Scientist: The surface this nanobody covers is mostly helical and polar, with an acidic patch beside an exposed phenylalanine and a cluster of asparagines. It belongs to a helix-turn-helix protein from Chryseolinea.

The target sequence is: MTQNTKQRNLKKLAAFGNNLQRIRIEKGISQEDLADRANVAFSTINKVENGHLNTGVCTVFDLARALKVSPKDLFDF

The starting nanobody is: QVQLVESGGGLVQAGGSLRLSCAASGFPVSTNVMYWYRQAPGKEREWVAAIGFREGRTEYADSVKGRFTISRDNAKNTVYLQMNSLKPEDTAVYYCYVNLFSKYWGQGTQVTVSA

Computed backbone of the complex, before any changes:
């Protein structure tokens, strides 16, 4: 598991994670279902949503595709 | 109300075993991904294990893989963490966690592994 690196980045990771969770819940999708659609581990979804993983940009595109939103929507926070 | 109550922690010598329990209420464990986290003194809370609600799906942190086993009993609405081959590095407060419409944490149970 990626250790938290710096305090300023922790706030950004938390905000991204909360926005991801909001969108997922609005779509009525479980963490396991999102993980399946995005082809990632369901623990990865939870780490990202809790702000505990600085995920890669390709994963962000996969999440947007899986949620059927624009990648821009994942950063609308 | 959603509630998670951990139990089964204690003091054990290195190489020993413990089984943690997480009794859930207010939602069914049978249809939700359930997680174990831990927090050692002075450290950030870290993910340990997860169990999905679809057949046989479990995931583990590299540091515990092969030693810990997550399972659930749907009839008791309870999740378990079987911890074998315990090391001093496993000393932490262990938390049960679920991400429903909000993030819910249990109170934690202390596990202490002596050398």
């Amino acid at each position: 598991m990626t250790q938290n690196t710096k305090q300023r980045n922790l706030k950004k990771l938390a905000a991204f994670g909360n926005n991801l969770q909001r969108i997922r819940i609005e779509k009525g999708i479980s963490q396991e279902d999102l993980a399946d659609r995005a082809n990632v581990a369901f623990s990865t979804i939870n780490k990202v949503e809790n702000g505990h993983l600085n995920t890669g940009v390709c994963t962000v595109f996969d999440l947007a595709r899986a949620l059927k939103v624009s990648p821009k929507d994942l950063f609308d926070f | 109300q959603v509630q998670l109550v951990e139990s089964g922690g204690g003091l054990v010598q290195a190489g020993g075993s413990l089984r943690l329990s997480c009794a859930a209420s207010g939602f069914p464990v049978s249809t939700n991904v359930m997680y174990w986290y831990r927090q050692a003194p002075g450290k950030e809370r870290e993910w340990v294990a997860a169990i999905g609600f679809r057949e046989g799906r479990t995931e583990y942190a590299d540091s515990v893989k092969g030693r810990f086993t997550i399972s659930r009993d749907n009839a008791k609405n309870t999740v378990y963490l079987q911890m074998n081959s315990l090391k001093p590095e496993d000393t932490a407060v262990y938390y049960c966690y679920v991400n429903l419409f909000s993030k819910y944490w249990g109170q934690g149970t202390q596990v202490t592994v002596s050398a």

Numbering is sequential along each chain, without an antibody scheme.

Colleague: Every structure and binding outcome here is computed, not measured.

Scientist: The first trial pairs V33Y in CDR1 with R54K in CDR2. Binder Val33 rests against target Glu32 and Phe42, while binder Arg54 touches Glu32 and forms salt bridges with target Asp33 and Asp36. Can you help me understand the effect on recognition?

Colleague: Predicted recognition suffers, and no reliable pose emerges. Tyrosine may crowd the site, or lysine may span the aspartates less well than arginine. The starting design remains the current lead.

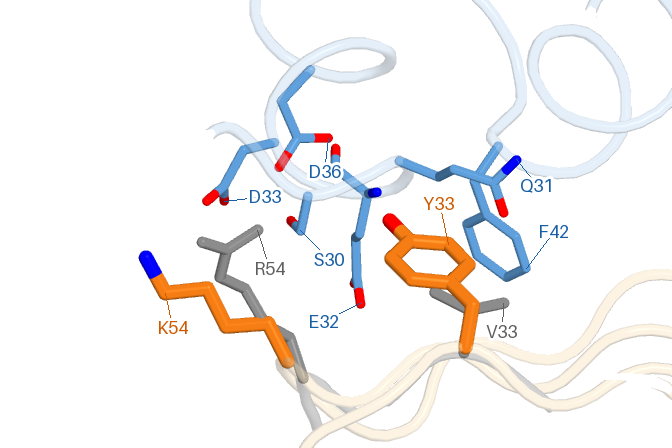
V33Y and R54K are overlaid on the earlier pose near target Glu32, Asp33, Asp36 and Phe42, with old side chains gray, new ones orange and target residues blue. These views use one predicted model apiece and draw its polar contacts as dashes; a bond that most other predictions lack is treated as absent in the text.

Scientist: Imagine only F101A and S102T, in CDR3, where Phe101 grazes target Ile25 and Ser102 grazes target Gln21. How would affinity compare?

Colleague: Predicted affinity is lower, and the binder's placement is uncertain. Such marginal contacts don't explain the decline.

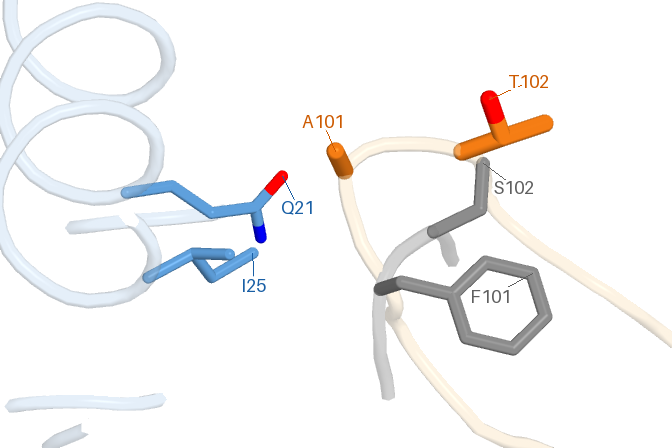
F101A and S102T are shown with target Gln21 and Ile25.

Scientist: Binder Arg54 pairs with the acidic patch, and Glu59 in CDR2 touches target Ala41 and hydrogen-bonds to Ser43 and the Phe42 and Ser43 backbone. Following R54N and E59V, how does binding compare?

Colleague: It is predicted to be worse, with no dependable pose. Asparagine lacks the charge and valine's side chain cannot hydrogen-bond, so either loss could matter.

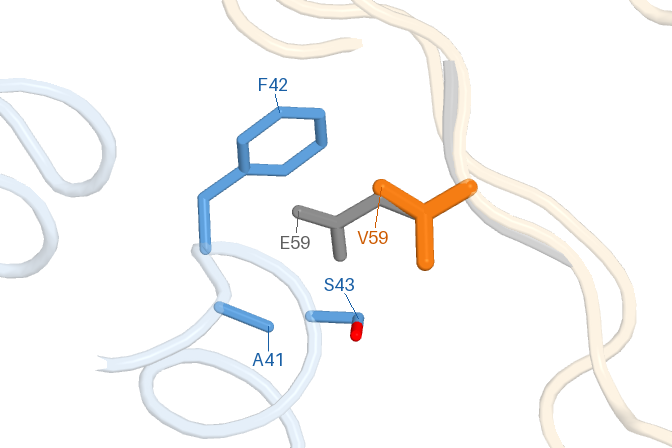
E59V is overlaid on the earlier pose beside target Ala41, Phe42 and Ser43.

Scientist: In CDR3, Asn99 hydrogen-bonds to target Gln21 and Glu49, Phe101 skims Ile25, and Lys103 bonds to target Asn18, Asn50 and the Glu49 backbone. What would you anticipate from N99L, F101G and K103E?

Colleague: A predicted decline, without a settled pose. The edits probably disrupt that polar network, and glycine may loosen the loop.

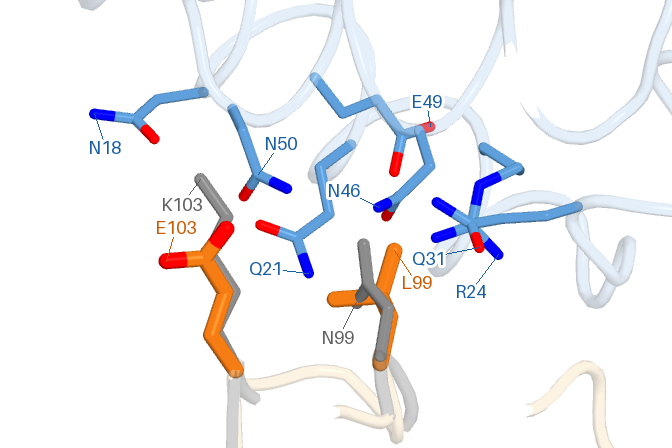
N99L and K103E are overlaid on the earlier pose near target Asn18, Gln21, Glu49 and Asn50.

Scientist: How do R54N, E59F and N99M alter recognition? The old side chains hold, respectively, the target's aspartates, its Ser43 region, and its Gln21 and Glu49.

Colleague: Modelled recognition worsens, and the new contacts can't be trusted. Giving up polar partners across the interface is a plausible cause, though no edit can be singled out.

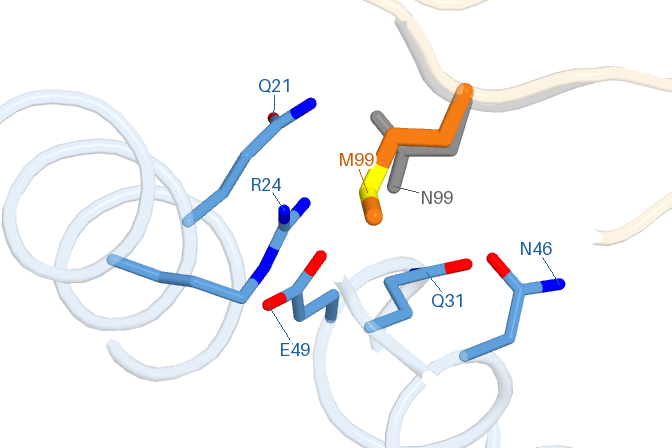
N99M is overlaid on the earlier pose near target Gln21, Gln31 and Glu49.

Scientist: Phe53 in CDR2 lies against target Ser30 and Glu32, bonding to the latter through its own backbone, and binder Ser102 brushes target Gln21. What effect do F53R and S102T have on recognition?

Colleague: It suffers in the prediction, which finds no convincing pose. Adding positive charge near the acidic patch apparently isn't sufficient.

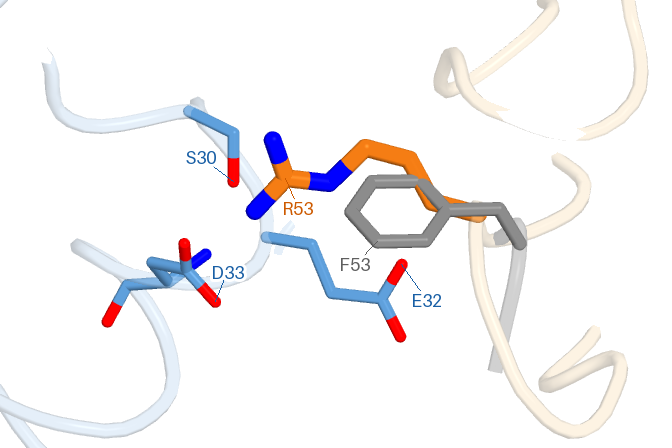
F53R is overlaid on the earlier pose beside target Ser30, Glu32 and Asp33.

Scientist: Picture R54N with Y97S. Binder Arg54 bridges the target's aspartates, and Tyr97 in CDR3 hydrogen-bonds to target Asn46 and Asn50. Where would affinity stand?

Colleague: Lower, by prediction, with the pose unresolved. Serine may be too short to reach the asparagines, but losing arginine's charge could also account for it.

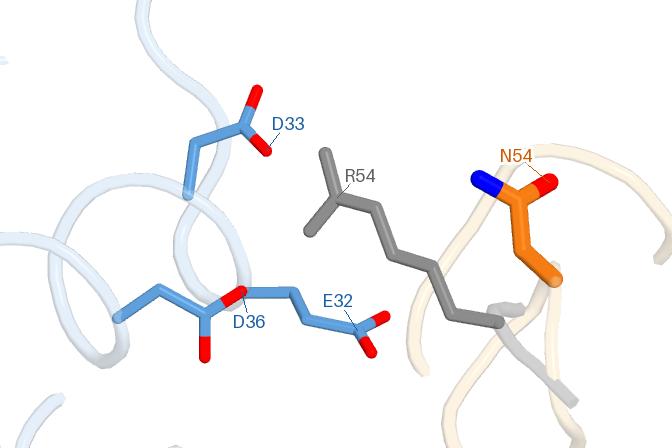
R54N is overlaid on the earlier pose near target Glu32, Asp33 and Asp36.

Scientist: Binder Gly52 scarcely meets target Glu32 and Phe42, while its neighbour Phe53 leans on target Ser30 and Glu32. After G52T and F53D, how does binding compare?

Colleague: It is computed to be worse, with no clear placement. Position 52 may lack room for a side chain, though the pair doesn't isolate that.

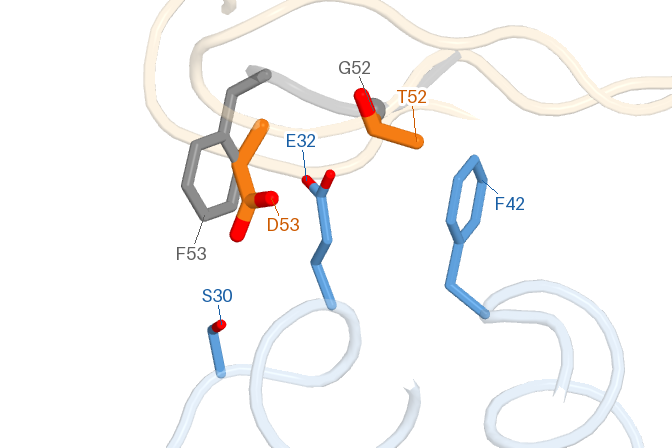
G52T and F53D are overlaid on the earlier pose near target Ser30, Glu32 and Phe42.

Scientist: What would you expect from Y97E alone? Binder Tyr97 sits against target Asn46 and hydrogen-bonds to it and Asn50.

Colleague: A predicted improvement, making this the current lead. Glu97 keeps both partners, while binder Tyr35 now packs against target Gln31, and framework Tyr37 against target His52. A slimmer side chain that still reaches the asparagines may let its neighbours settle closer.

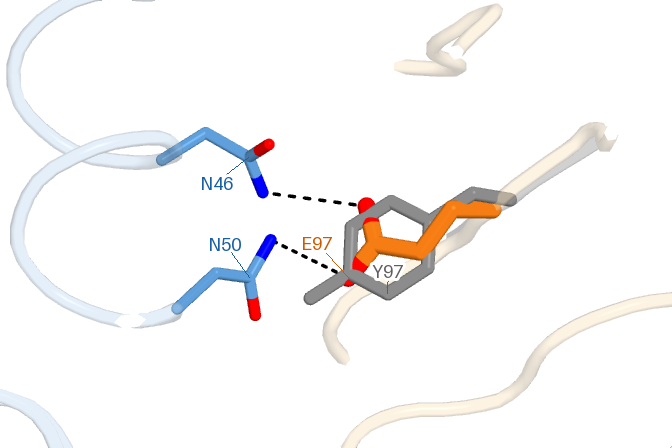
Y97E is shown with target Asn46 and Asn50.

Scientist: Binder Phe53 now contacts target Ser30 and retains its backbone bond to Glu32. Arg57, also in CDR2, lies on target Phe42 and forms salt bridges with Glu32 and Asp36. How do F53A and R57T alter recognition?

Colleague: Predicted recognition improves, and both edits carry forward. Ala53 keeps the backbone bond, and Thr57 still touches Phe42 without the salt bridges. Shedding the ring may outweigh that loss, but the contacts offer no clear explanation.

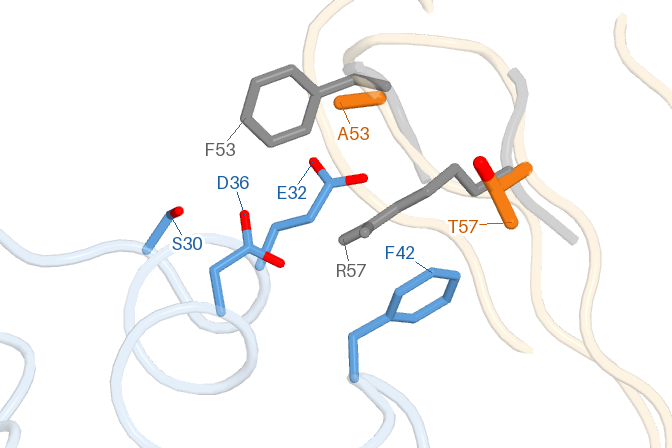
F53A and R57T are shown with target Ser30, Glu32, Asp36 and Phe42.

Scientist: I wonder what K103V does to recognition. Binder Lys103 hydrogen-bonds to target Asn18 and the Glu49 backbone, and lies along Gln21 and Asn50.

Colleague: Predicted recognition suffers severely, leaving no credible pose. Valine is short and its side chain donates no hydrogen bonds, so lysine's reach and amino group probably both matter.

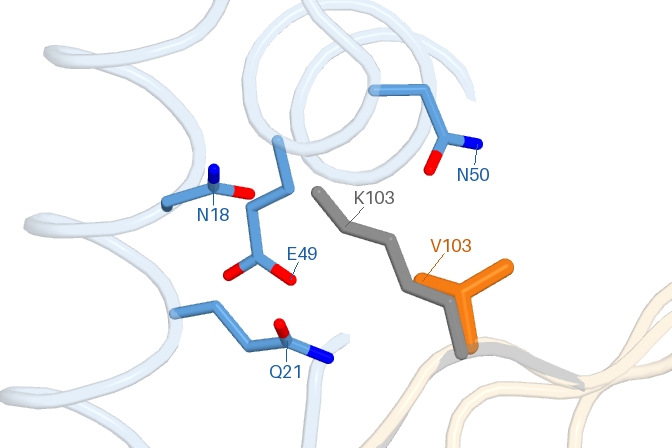
K103V is overlaid on the earlier pose near target Asn18, Gln21, Glu49 and Asn50.

Scientist: Suppose the current lead takes T57R, F101R and S102T. The old residues touch target Phe42 and, faintly, Ile25 and Gln21. How would affinity compare?

Colleague: Predicted affinity is higher, and this becomes the current lead. Arg57 regains its salt bridges to target Glu32 and Asp36, Arg101 and Thr102 stay peripheral, and framework Glu44 loses contact with target Leu10. Restored charge pairing is a plausible reason, though it isn't isolated.

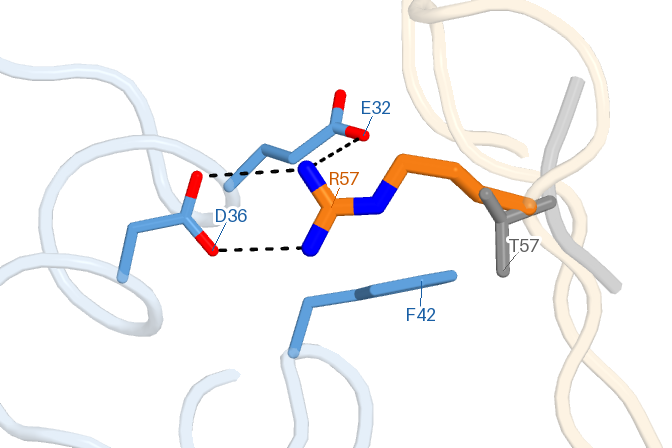
T57R is shown with target Glu32, Asp36 and Phe42.

Scientist: Binder Gly52 just reaches target Glu32 and Phe42, and binder Arg101 grazes target Ile25. Following G52Y and R101N, how does binding compare?

Colleague: It is predicted to be far worse, with no trustworthy pose. As with threonine, I suspect crowding at position 52, although both replacements come with another edit.

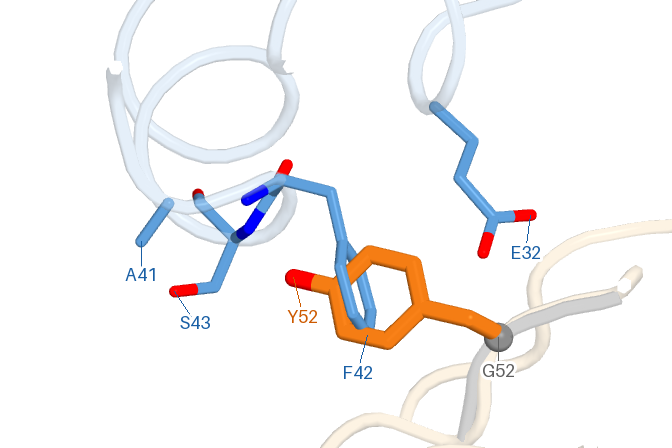
G52Y is overlaid on the earlier pose near target Glu32, Ala41, Phe42 and Ser43.

Scientist: Binder Glu97 bonds to target Asn46 and Asn50, while binder Asn99 bonds to target Gln21 and Glu49 and touches Gln31. What would you anticipate from E97Y with N99L?

Colleague: A steep predicted decline, and an uncertain pose. This reverses an earlier gain and removes a polar side chain, so both may contribute.

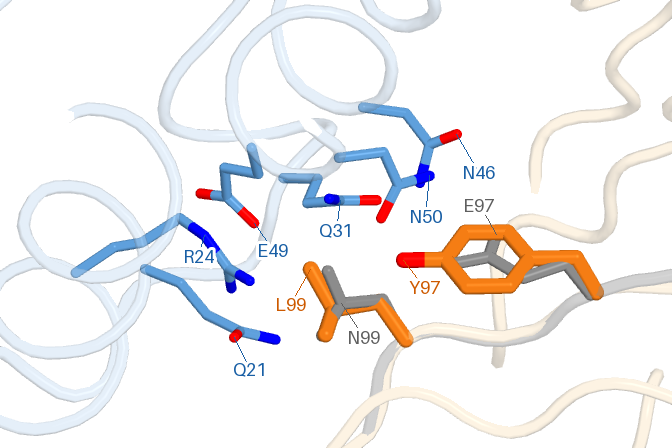
E97Y and N99L are overlaid on the earlier pose near target Gln21, Asn46, Glu49 and Asn50.

Scientist: How does N99L alone alter recognition, starting from those same contacts with target Gln21, Gln31 and Glu49?

Colleague: Modelled recognition worsens sharply. Leu99 fits against Gln21 and Gln31 but loses the hydrogen bonds. Binder Lys103 also loses its bonds to target Asn18, Gln21 and the Glu49 backbone, while gaining one to Asn50. Asn99 therefore seems to support a wider polar network that leucine's packing cannot replace.

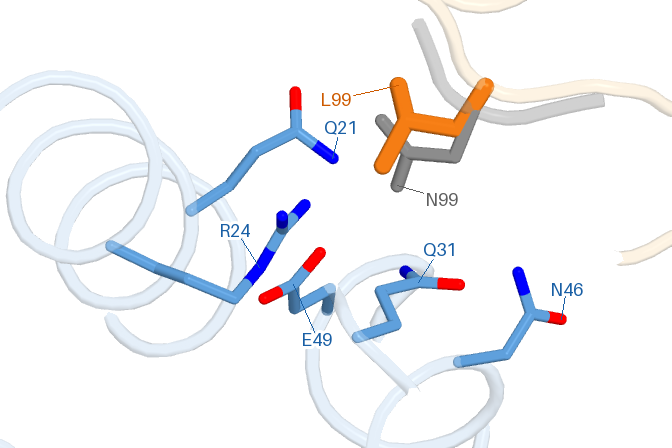
N99L is shown with target Gln21, Gln31 and Glu49.

Scientist: Binder Ala53 bonds through its backbone to target Glu32, and binder Glu97 holds target Asn46 and Asn50. Can you explain the effect of A53D and E97Q on recognition?

Colleague: Predicted recognition improves, so both join the current lead. Asp53 keeps the backbone bond and adds a hydrogen bond to target Ser30, despite Glu32's like charge nearby. Gln97 retains both asparagines. Binder Tyr35 gains a bond to the target's Phe42 backbone and framework Arg45 meets target His52, though binder Asn99 loses its bond to Gln21. The Ser30 bond may help, as may glutamine's ability to both donate and accept hydrogen bonds.

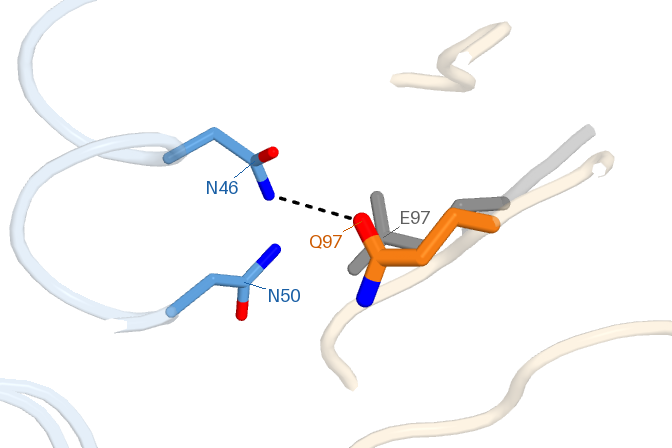
E97Q is shown with target Asn46 and Asn50.

Scientist: Imagine Y35L with T102R. Tyr35 in CDR1 bonds to target Gln31 and the Phe42 backbone and rests on Asn46, while binder Thr102 bonds through its backbone to target Gln21. How would affinity compare?

Colleague: Expected affinity is lower, so neither edit is kept. Leu35 retains only the Asn46 contact, Arg102 merely brushes Gln21, and framework Trp105 leaves target His52. The lost hydrogen bonds probably outweigh new contacts elsewhere with target Gln31 and Glu32.

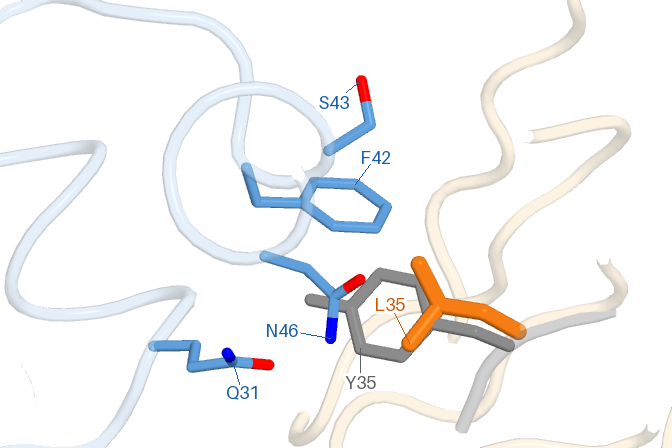
Y35L is shown with target Gln31, Phe42, Ser43 and Asn46.

Scientist: Which design comes out best overall?

Colleague: The one carrying F53D, Y97Q, F101R and S102T relative to the start. Its predicted binding is far better, and its interface is modelled with confidence.

Its sequence is: QVQLVESGGGLVQAGGSLRLSCAASGFPVSTNVMYWYRQAPGKEREWVAAIGDREGRTEYADSVKGRFTISRDNAKNTVYLQMNSLKPEDTAVYYCQVNLRTKYWGQGTQVTVSA

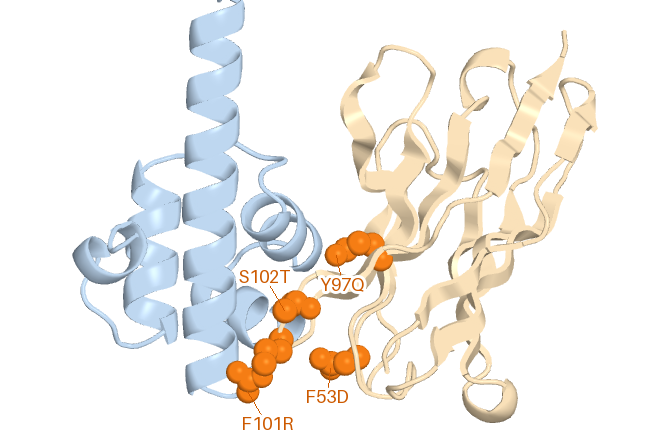
The whole final complex shows the target in pale blue and the binder in pale orange, with side chains that differ from the start as orange spheres.

Scientist: So what does this target want from a binder?

Colleague: The predictions favor hydrogen-bonding partners in CDR3: glutamine or glutamate at 97 for target Asn46 and Asn50, asparagine at 99 for Glu49 and Asn50, and lysine at 103 for Asn18, Gln21 and the Glu49 backbone. Single edits give the firmest evidence at these positions, and argue strongly against leucine at 99 or valine at 103.

With less certainty, because the edits come in groups, they favor binder Arg54 and Arg57 facing the acidic patch, Tyr35 and Glu59 bonding to the backbone around target Phe42, and a small residue such as aspartate at 53. They suggest keeping glycine at 52 and avoiding hydrophobic replacements for the side chains that supply this polar surface with hydrogen bonds.